# Side-chain edits in an antibody against an *Anaerococcus* helix-turn-helix regulator

The site on this helix-turn-helix transcriptional regulator from *Anaerococcus* poses a problem of mixed chemistry. Small polar side chains and exposed backbone lie among hydrophobic residues and positive charges, so a binder must cover the nonpolar patches while replacing the hydrogen bonds that the polar groups make with water. The structures described here are computational predictions, and every outcome is calculated from the modelled interface, not measured.

Target sequence: MKEGRFKGVVVIEKVNKRLGNKLRRLRENNGKTQKSLSELFGISVSAISMYETGYRVPSDDIKKKYAAYFNVPVGDIFFAD

Starting antibody Fv: VH: EVQLVESGGGLVQPGGSLRLSCAASGFTFSSHDMHWVRQAPGKGLEWVAVIIPRGDITAYADSVKGRFTISADTSKNTAYLQMNSLRAEDTAVYYCARDYSYDDPYIAYWGQGTLVTVSS VL: DIQMTQSPSSLSASVGDRVTITCRASQDIIDVLAWYQQKPGKAPKLLIYSADKLQSGVPSRFSGSGSGTDFTLTISSLQPEDFATYYCQQHYNYPWTFGQGTKVEIK

Here is the predicted structure of the unmutated complex.
Amino acid sequence: MKEGRFKGVVVIEKVNKRLGNKLRRLRENNGKTQKSLSELFGISVSAISMYETGYRVPSDDIKKKYAAYFNVPVGDIFFAD
Amino acid sequence: EVQLVESGGGLVQPGGSLRLSCAASGFTFSSHDMHWVRQAPGKGLEWVAVIIPRGDITAYADSVKGRFTISADTSKNTAYLQMNSLRAEDTAVYYCARDYSYDDPYIAYWGQGTLVTVSS
Amino acid sequence: DIQMTQSPSSLSASVGDRVTITCRASQDIIDVLAWYQQKPGKAPKLLIYSADKLQSGVPSRFSGSGSGTDFTLTISSLQPEDFATYYCQQHYNYPWTFGQGTKVEIK
């Protein structure tokens, strides 16, 4: 355990590809490009790309935007398998 | 004022190890990605690594994977680059760099660099 | 990995000239490209982000354009302080990559 976090949460190289793929499919299934989604959320395309490749988890404000724009509860997107 | 100060550079033999430090100030350290970018003498810029402290996620250039480890100590506002199994081609000035913001992660701030020389 | 190719590798120009530098990505990066200026012995400085957005404090003679795979940095009227090396960089996917650089020399 590295720093009091747990249990492999700080696993080096652990990219959250499951969430990333879920976010990409959510966007694609609703006909949005990364550019158009970036404009809707007021963030960079780079940030969207990082979410969808699993290198970054959206902030709480951006999680709310995903839930609102796609009409899916935050928990179903970010906290469910 | 954002400030990034690298240290720990020096002369090291091939196969050796060295740890670089980047002392940060003027911003909330835990809210930003920290990067290392290097520049061999007379050559261009090469991105090396990132640590995303809010998820403790890292990524590396292919040329350094398995040999270099980026880490951070938020209590000291310091990022590190542990460099193992050093090779002559790792000779470079190493810059510490910070993103603009969480939602706009392009590199916006740079330190002044620290020189690493890998030579017999 | 996404490779970034800059052209030309160097150029010489006079004060007042319009200077154009190009950068090509090996795959579509949409608009996720930054331009950096580096003077000898100094750290790089951000000029342009998101392909065409000017960083705060950068003179308006600098502009960026392009999307997809082809990008351009333009200096509309070259000044003596613009003597430097310029790099493009994609930050669309890790690993992030820079172009090889373009050295701009004042005649």

Residues are numbered sequentially along each chain, without an antibody numbering scheme. At the start, the light chain meets the target's helical residues Gln34, Lys35, Val45, Ser46 and Ser49. The heavy chain covers loop residues Ile43, Ser44 and Tyr55 through Ser59, and both chains reach Met50. Each mutant carries one edit and is compared with the working design, the best sequence up to that point.

## Light-chain Ile30 to Lys

Light-chain Ile30, in CDR-L1, packs against target Gln34, Lys35 and Val45. With Lys in its place, predicted affinity falls sharply, and the edit is dropped. The mutant has no reliable modelled pose, so its contacts are unknown. A plausible cause is the loss of a branched hydrophobe, compounded by a positive charge near target Lys35.

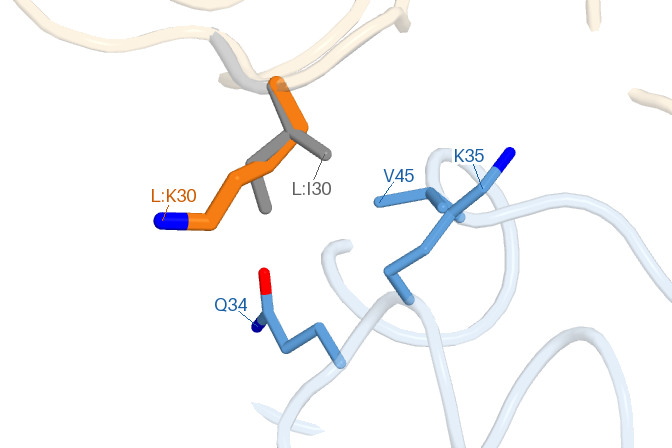
Light-chain Ile30 to Lys, overlaid on the earlier pose by target Gln34, Lys35 and Val45, with the old side chain gray, the new one orange and target residues blue. Each close-up shows one of several predicted models, with close polar atoms joined by dashes; only those that persist from model to model count as bonds in the text.

## Light-chain Tyr92 to Asn

Light-chain Tyr92, in CDR-L3, hydrogen bonds to target Gln34 and lies against Gln34, Val45 and Ser49, while its backbone bonds to Ser49. For the Asn mutant, computed binding is much lower, and Tyr stays. The complex cannot be modelled with confidence. Asn can form hydrogen bonds, but probably lacks the reach and surface to replace the ring.

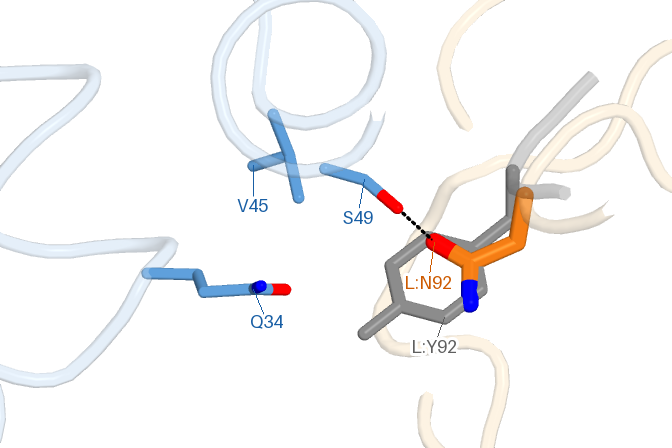
Light-chain Tyr92 to Asn, with target Gln34, Val45 and Ser49.

## Heavy-chain Arg54 to His

Heavy-chain Arg54, in CDR-H2, only grazes target Pro58 and Ser59. After the edit to His, the binder shows a predicted gain in affinity and becomes the working design. His54 makes no persistent target contact, so the contacts do not explain the gain. Removing a flexible, unpaired positive charge near a basic target may help.

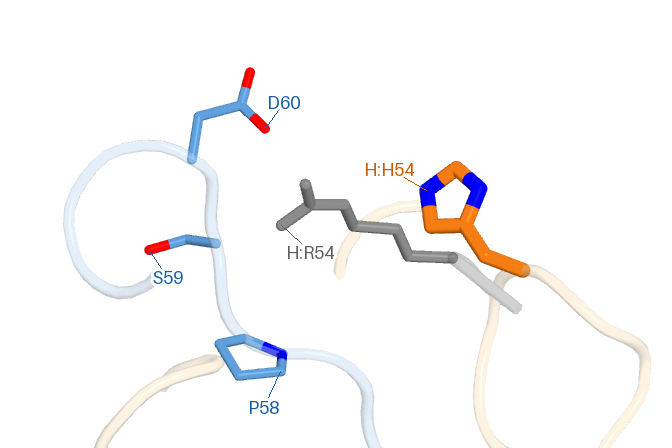
Heavy-chain Arg54 to His, with target Pro58, Ser59 and Asp60.

## Light-chain Tyr92 to Lys

This edit replaces the light-chain ring that spans target Gln34, Val45 and Ser49 with a long, charged side chain. The mutant is predicted to bind less strongly than the working design and is set aside. Lys92 keeps the backbone bond to Ser49 but loses the packing and the Gln34 hydrogen bond. Length alone appears to be a poor substitute for a flat, hydroxyl-tipped ring.

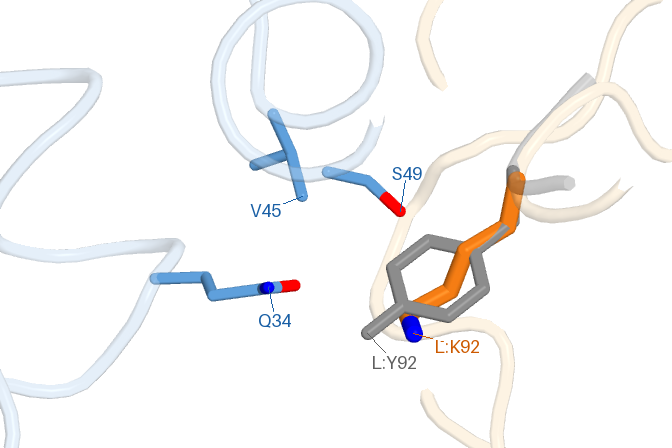
Light-chain Tyr92 to Lys, with target Gln34, Val45 and Ser49.

## Heavy-chain Gly55 to Val

Heavy-chain Gly55 sits in CDR-H2 without lasting target contact. If it becomes Val, modelled binding goes down, so Gly is kept. Val55 also stays clear of the target, and heavy-chain Pro105 gains packing on target Ala47, neither of which accounts for the loss. A β-branched side chain may strain a loop conformation that Gly adopts easily.

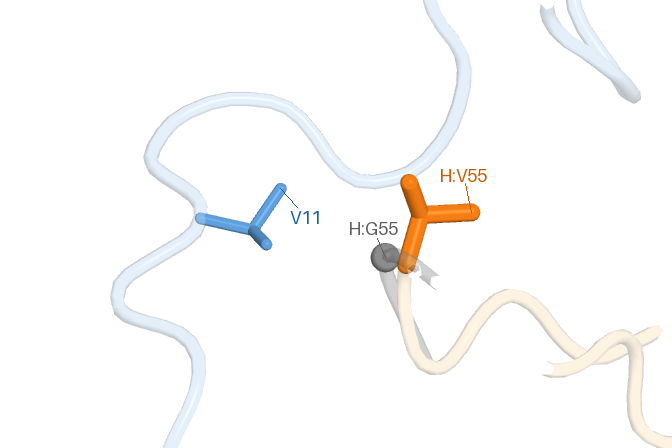
Heavy-chain Gly55 to Val, with the earlier binder overlaid on the new pose near target Val11.

## Heavy-chain Gly55 to Ser

Here the same noncontacting glycine receives a small polar side chain. With Ser, predicted affinity holds, and the working design is unchanged. Ser55 has no regular target partner, although heavy-chain Ile57 now touches target Val15. Together with the Val result, this suggests room for a small residue but not a branched one.

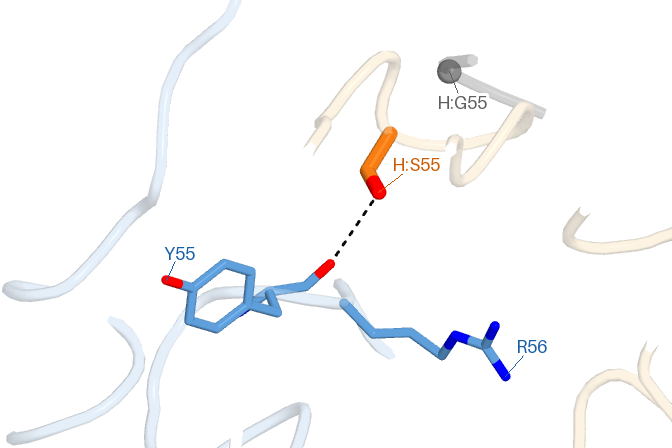
Heavy-chain Gly55 to Ser, with target Tyr55 and Arg56.

## Heavy-chain Asp33 to Gly

Heavy-chain Asp33, in CDR-H1, forms a salt bridge with target Arg56. For the Gly mutant, computed binding is lower, and Asp stays. Gly33 hardly reaches Arg56, and the pose shifts. Heavy-chain Asp103 loses its packing on target Ile43 and its backbone-to-backbone bond with Ser44, while heavy-chain Ile52 moves from target Tyr55 to Arg56.

Heavy-chain Asp56 gains a salt bridge with target Lys14, and heavy-chain Ile57 meets target Val15, but these evidently do not compensate. The original charge pair probably helps hold the whole binder in register.

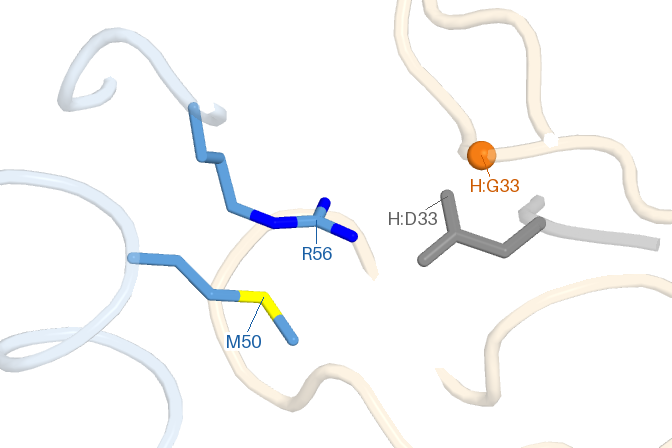
Heavy-chain Asp33 to Gly, with target Met50 and Arg56.

## Heavy-chain Asp56 to Glu

Heavy-chain Asp56, in CDR-H2, makes only glancing contact with target Lys14. After the edit to Glu, predicted affinity is on a par with the working design, which keeps Asp. Glu56 brushes target Glu3 instead. Neither acid is firmly engaged, which likely explains why an extra methylene matters little.

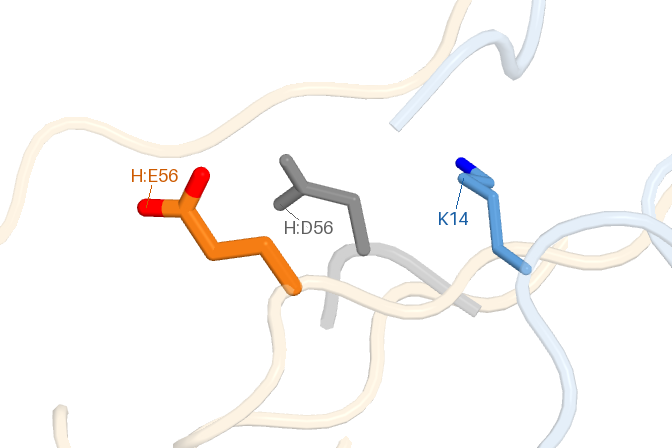
Heavy-chain Asp56 to Glu, with target Lys14.

## Light-chain Asp31 to Ser

Light-chain Asp31, in CDR-L1, forms a salt bridge with target Lys35. The Ser mutant is predicted to bind far less strongly and is not carried forward. No dependable pose emerges. A neutral hydroxyl cannot balance the lysine's charge, so the loss of that pairing is the likely cause.

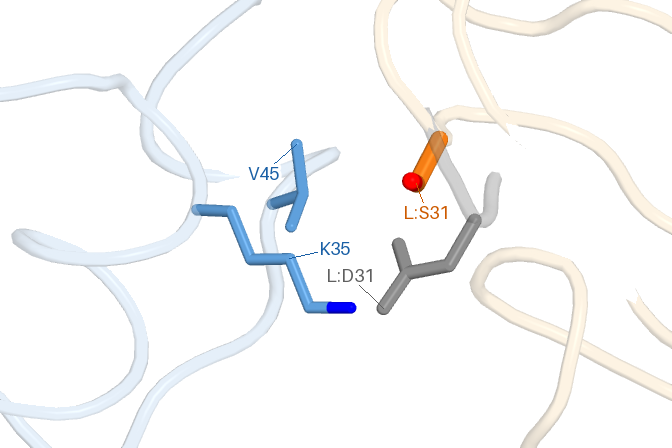
Light-chain Asp31 to Ser, with target Lys35 and Val45.

## Light-chain Ile30 to Gln

This edit puts a neutral polar side chain where light-chain Ile30 rests on target Gln34, Lys35 and Val45. If Gln is introduced, modelled binding drops steeply, and Ile is retained. The mutant's placement is again uncertain. Since Gln fares as poorly as Lys, charge repulsion cannot be the whole explanation, and the position appears to need compact hydrophobic packing.

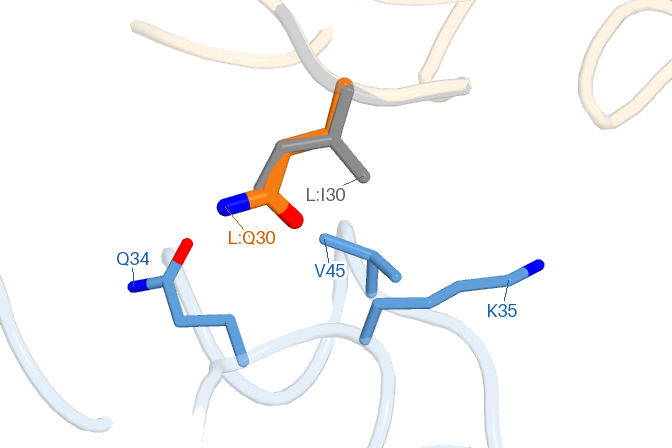
Light-chain Ile30 to Gln, overlaid on the earlier pose by target Gln34, Lys35 and Val45.

## Light-chain Trp96 to Tyr

Light-chain Trp96, in CDR-L3, has no consistent contact with the target. With Tyr in its place, predicted affinity rises, and the edit joins heavy-chain His54 in the working design. Tyr96 packs against target Met50, and the pose shifts. Heavy-chain Asp104 gains packing on target Ser44 and heavy-chain Pro105 on target Arg56, while light-chain Asn93 hydrogen bonds to target Thr53. Heavy-chain Ile52 leaves target Tyr55.

Aromatic rings pair well with methionine, and the smaller ring may let the binder settle more closely. The benefit could therefore be spread across the interface.

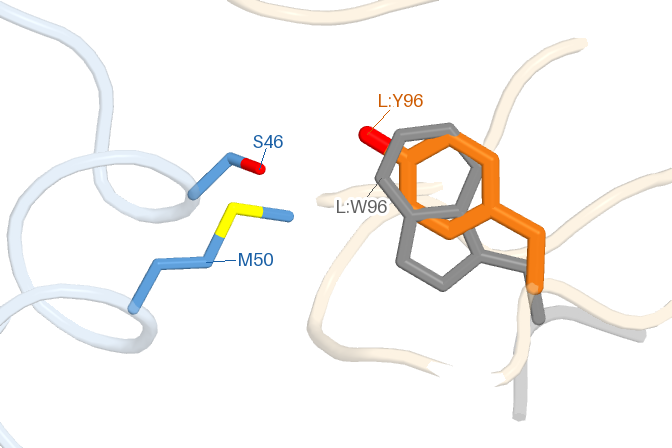
Light-chain Trp96 to Tyr, with target Ser46 and Met50.

## Light-chain His91 to Tyr

Light-chain His91, in CDR-L3, hydrogen bonds to target Ser46 through its backbone. For the Tyr mutant, computed binding is higher, and this becomes the working design. The pose shifts, with Tyr91 preserving the backbone bond and also packing against Ser46. The larger ring probably fills space beside the small serine and may shield the bond from water.

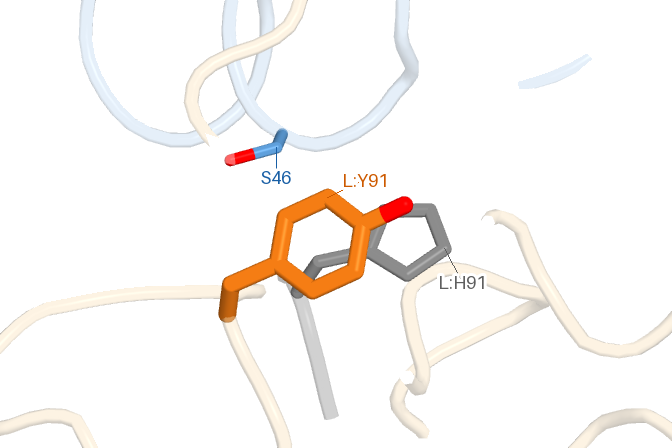
Light-chain His91 to Tyr, with target Ser46.

## Heavy-chain Tyr102 to Trp

Heavy-chain Tyr102, in CDR-H3, lies against target Arg56 and Val57. Its backbone hydrogen bonds to Arg56, and its side chain to the Val57 backbone. After the edit to Trp, the binder shows a large predicted loss in affinity, and Tyr stays. Trp102 retains only the packing on Arg56, and light-chain Asn93 loses its hold on target Thr53. The bulkier indole lacks a hydroxyl and seems unable to reproduce the hydrogen-bond geometry along this loop.

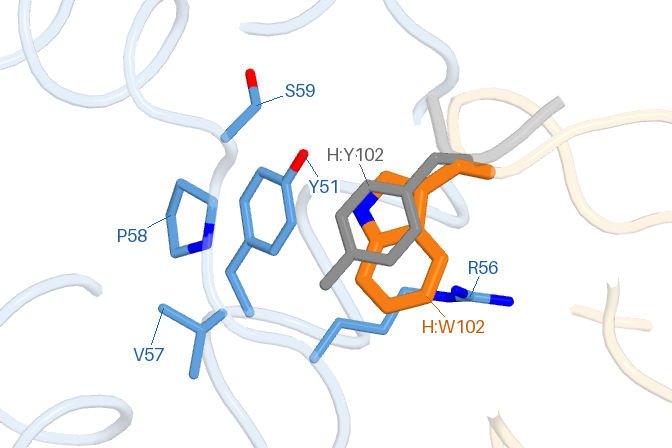
Heavy-chain Tyr102 to Trp, with target Tyr51, Arg56, Val57, Pro58 and Ser59.

## Heavy-chain Pro53 to Asn

Heavy-chain Pro53, in CDR-H2, makes no sustained target contact. The Asn mutant is predicted to bind much less strongly and is discarded. Asn53 does not engage the target either, yet light-chain Ile30 loses target Gln34 and light-chain Asn93 loses target Thr53. These distant changes suggest an indirect effect, perhaps because proline fixes a loop shape that helps orient the binder.

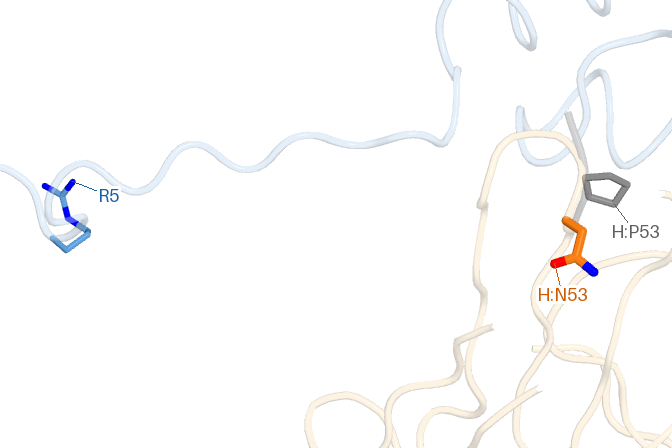
Heavy-chain Pro53 to Asn, with target Arg5.

## Light-chain Tyr92 to Leu

This edit places an aliphatic side chain where light-chain Tyr92 contacts target Gln34, Val45 and Ser49. If Leu is introduced, modelled binding declines, and Tyr is kept. Leu92 preserves the packing and backbone bond at Ser49 but loses Gln34 and Val45. Light-chain Ile30 also loses Gln34, and light-chain Asn93 gains a bond to Ser49 while giving up packing on target Thr53. Hydrophobicity apparently replaces only part of what tyrosine supplies.

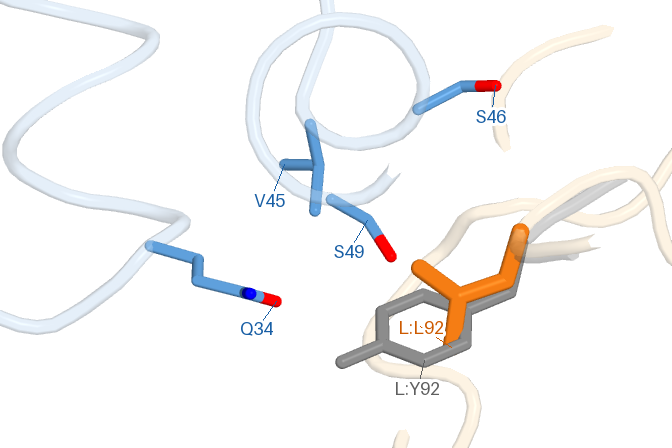
Light-chain Tyr92 to Leu, with target Gln34, Val45, Ser46 and Ser49.

## Light-chain Tyr92 to Asn, with Tyr91 and Tyr96 present

Light-chain Tyr92 still spans target Gln34, Val45 and Ser49, now in a CDR-L3 that carries the new tyrosines. With Asn in its place, predicted affinity again falls sharply, and the edit is dropped. This time a pose is obtained, in which only the backbone bond to Ser49 survives at this position. Asn, Lys and Leu all lose the Gln34 and Val45 contacts, suggesting that the ring and its hydroxyl are what matter.

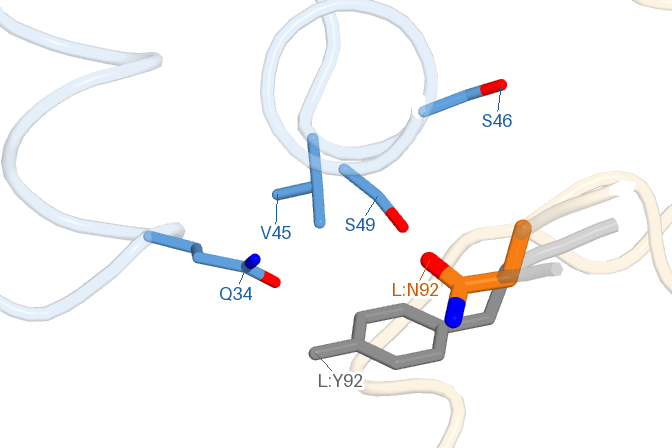
Light-chain Tyr92 to Asn in the updated design, with target Gln34, Val45, Ser46 and Ser49.

## Light-chain Val32 to Leu

Light-chain Val32, in CDR-L1, nestles against target Val45 and Ser46. For the Leu mutant, computed binding is far lower, and Val stays. The model yields no trustworthy pose. Both residues are hydrophobic, so shape is the likely problem: the longer Leu may crowd the target helix.

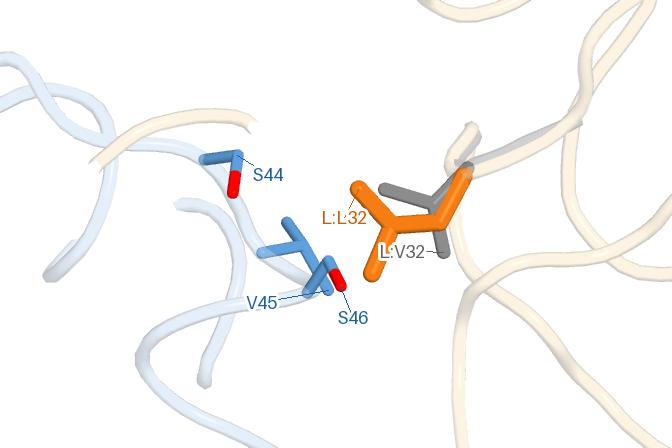
Light-chain Val32 to Leu, overlaid on the earlier pose by target Ser44, Val45 and Ser46.

## Heavy-chain Ile57 to Lys

Heavy-chain Ile57, in CDR-H2, packs against target Tyr55. After the edit to Lys, predicted affinity is about equal to that of the working design, which keeps Ile. Lys57 skims target Glu13, Asn16, Gly54 and Tyr55. Light-chain Asn93 gains a bond to target Ser49, and light-chain Ile30 loses target Gln34. The position probably lies at the rim, where a charge can remain solvated.

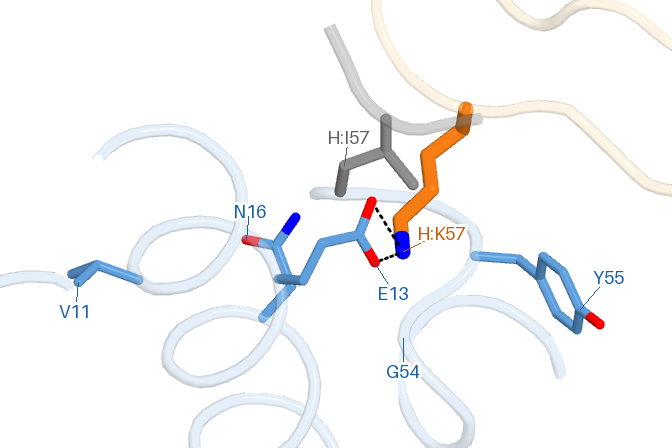
Heavy-chain Ile57 to Lys, with target Val11, Glu13, Asn16, Gly54 and Tyr55.

## The final design and what the target favors

The best design overall combines heavy-chain Arg54 to His with light-chain Trp96 to Tyr and His91 to Tyr. It is predicted to bind far more strongly than the starting antibody, and its interface is modelled with confidence.

Final sequence: VH: EVQLVESGGGLVQPGGSLRLSCAASGFTFSSHDMHWVRQAPGKGLEWVAVIIPHGDITAYADSVKGRFTISADTSKNTAYLQMNSLRAEDTAVYYCARDYSYDDPYIAYWGQGTLVTVSS VL: DIQMTQSPSSLSASVGDRVTITCRASQDIIDVLAWYQQKPGKAPKLLIYSADKLQSGVPSRFSGSGSGTDFTLTISSLQPEDFATYYCQQYYNYPYTFGQGTKVEIK

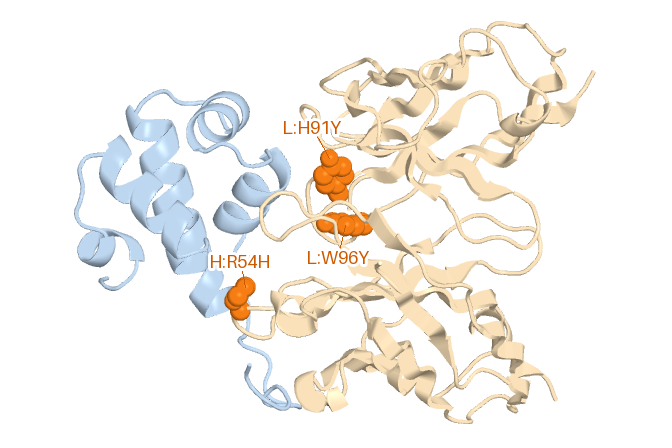
The final complex, with the target pale blue, the binder pale orange and the side chains that differ from the start shown as orange spheres.

The predictions favor acidic partners for the target's positive charges, with light-chain Asp31 facing Lys35 and heavy-chain Asp33 facing Arg56. Around target Val45 they favor compact, branched hydrophobes, namely light-chain Ile30 and Val32. Tyrosine is preferred at light-chain 92 and heavy-chain 102, where it combines packing with hydrogen bonds to target Gln34 and the Val57 backbone, respectively. It is also preferred at light-chain 91 and 96, covering target Ser46 and Met50. Light-chain Asn93 and Tyr94 and heavy-chain Asp103 through Pro105 complete the modelled interface, though no mutant tests them.

In CDR-H2, the predictions favor Pro53, His over Arg at 54 and a small residue at 55, while positions 56 and 57 tolerate the edits tried. They argue against removing either salt bridge, making light-chain 30 polar, stripping the ring from light-chain 92, or adding bulk at light-chain 32 or heavy-chain 102.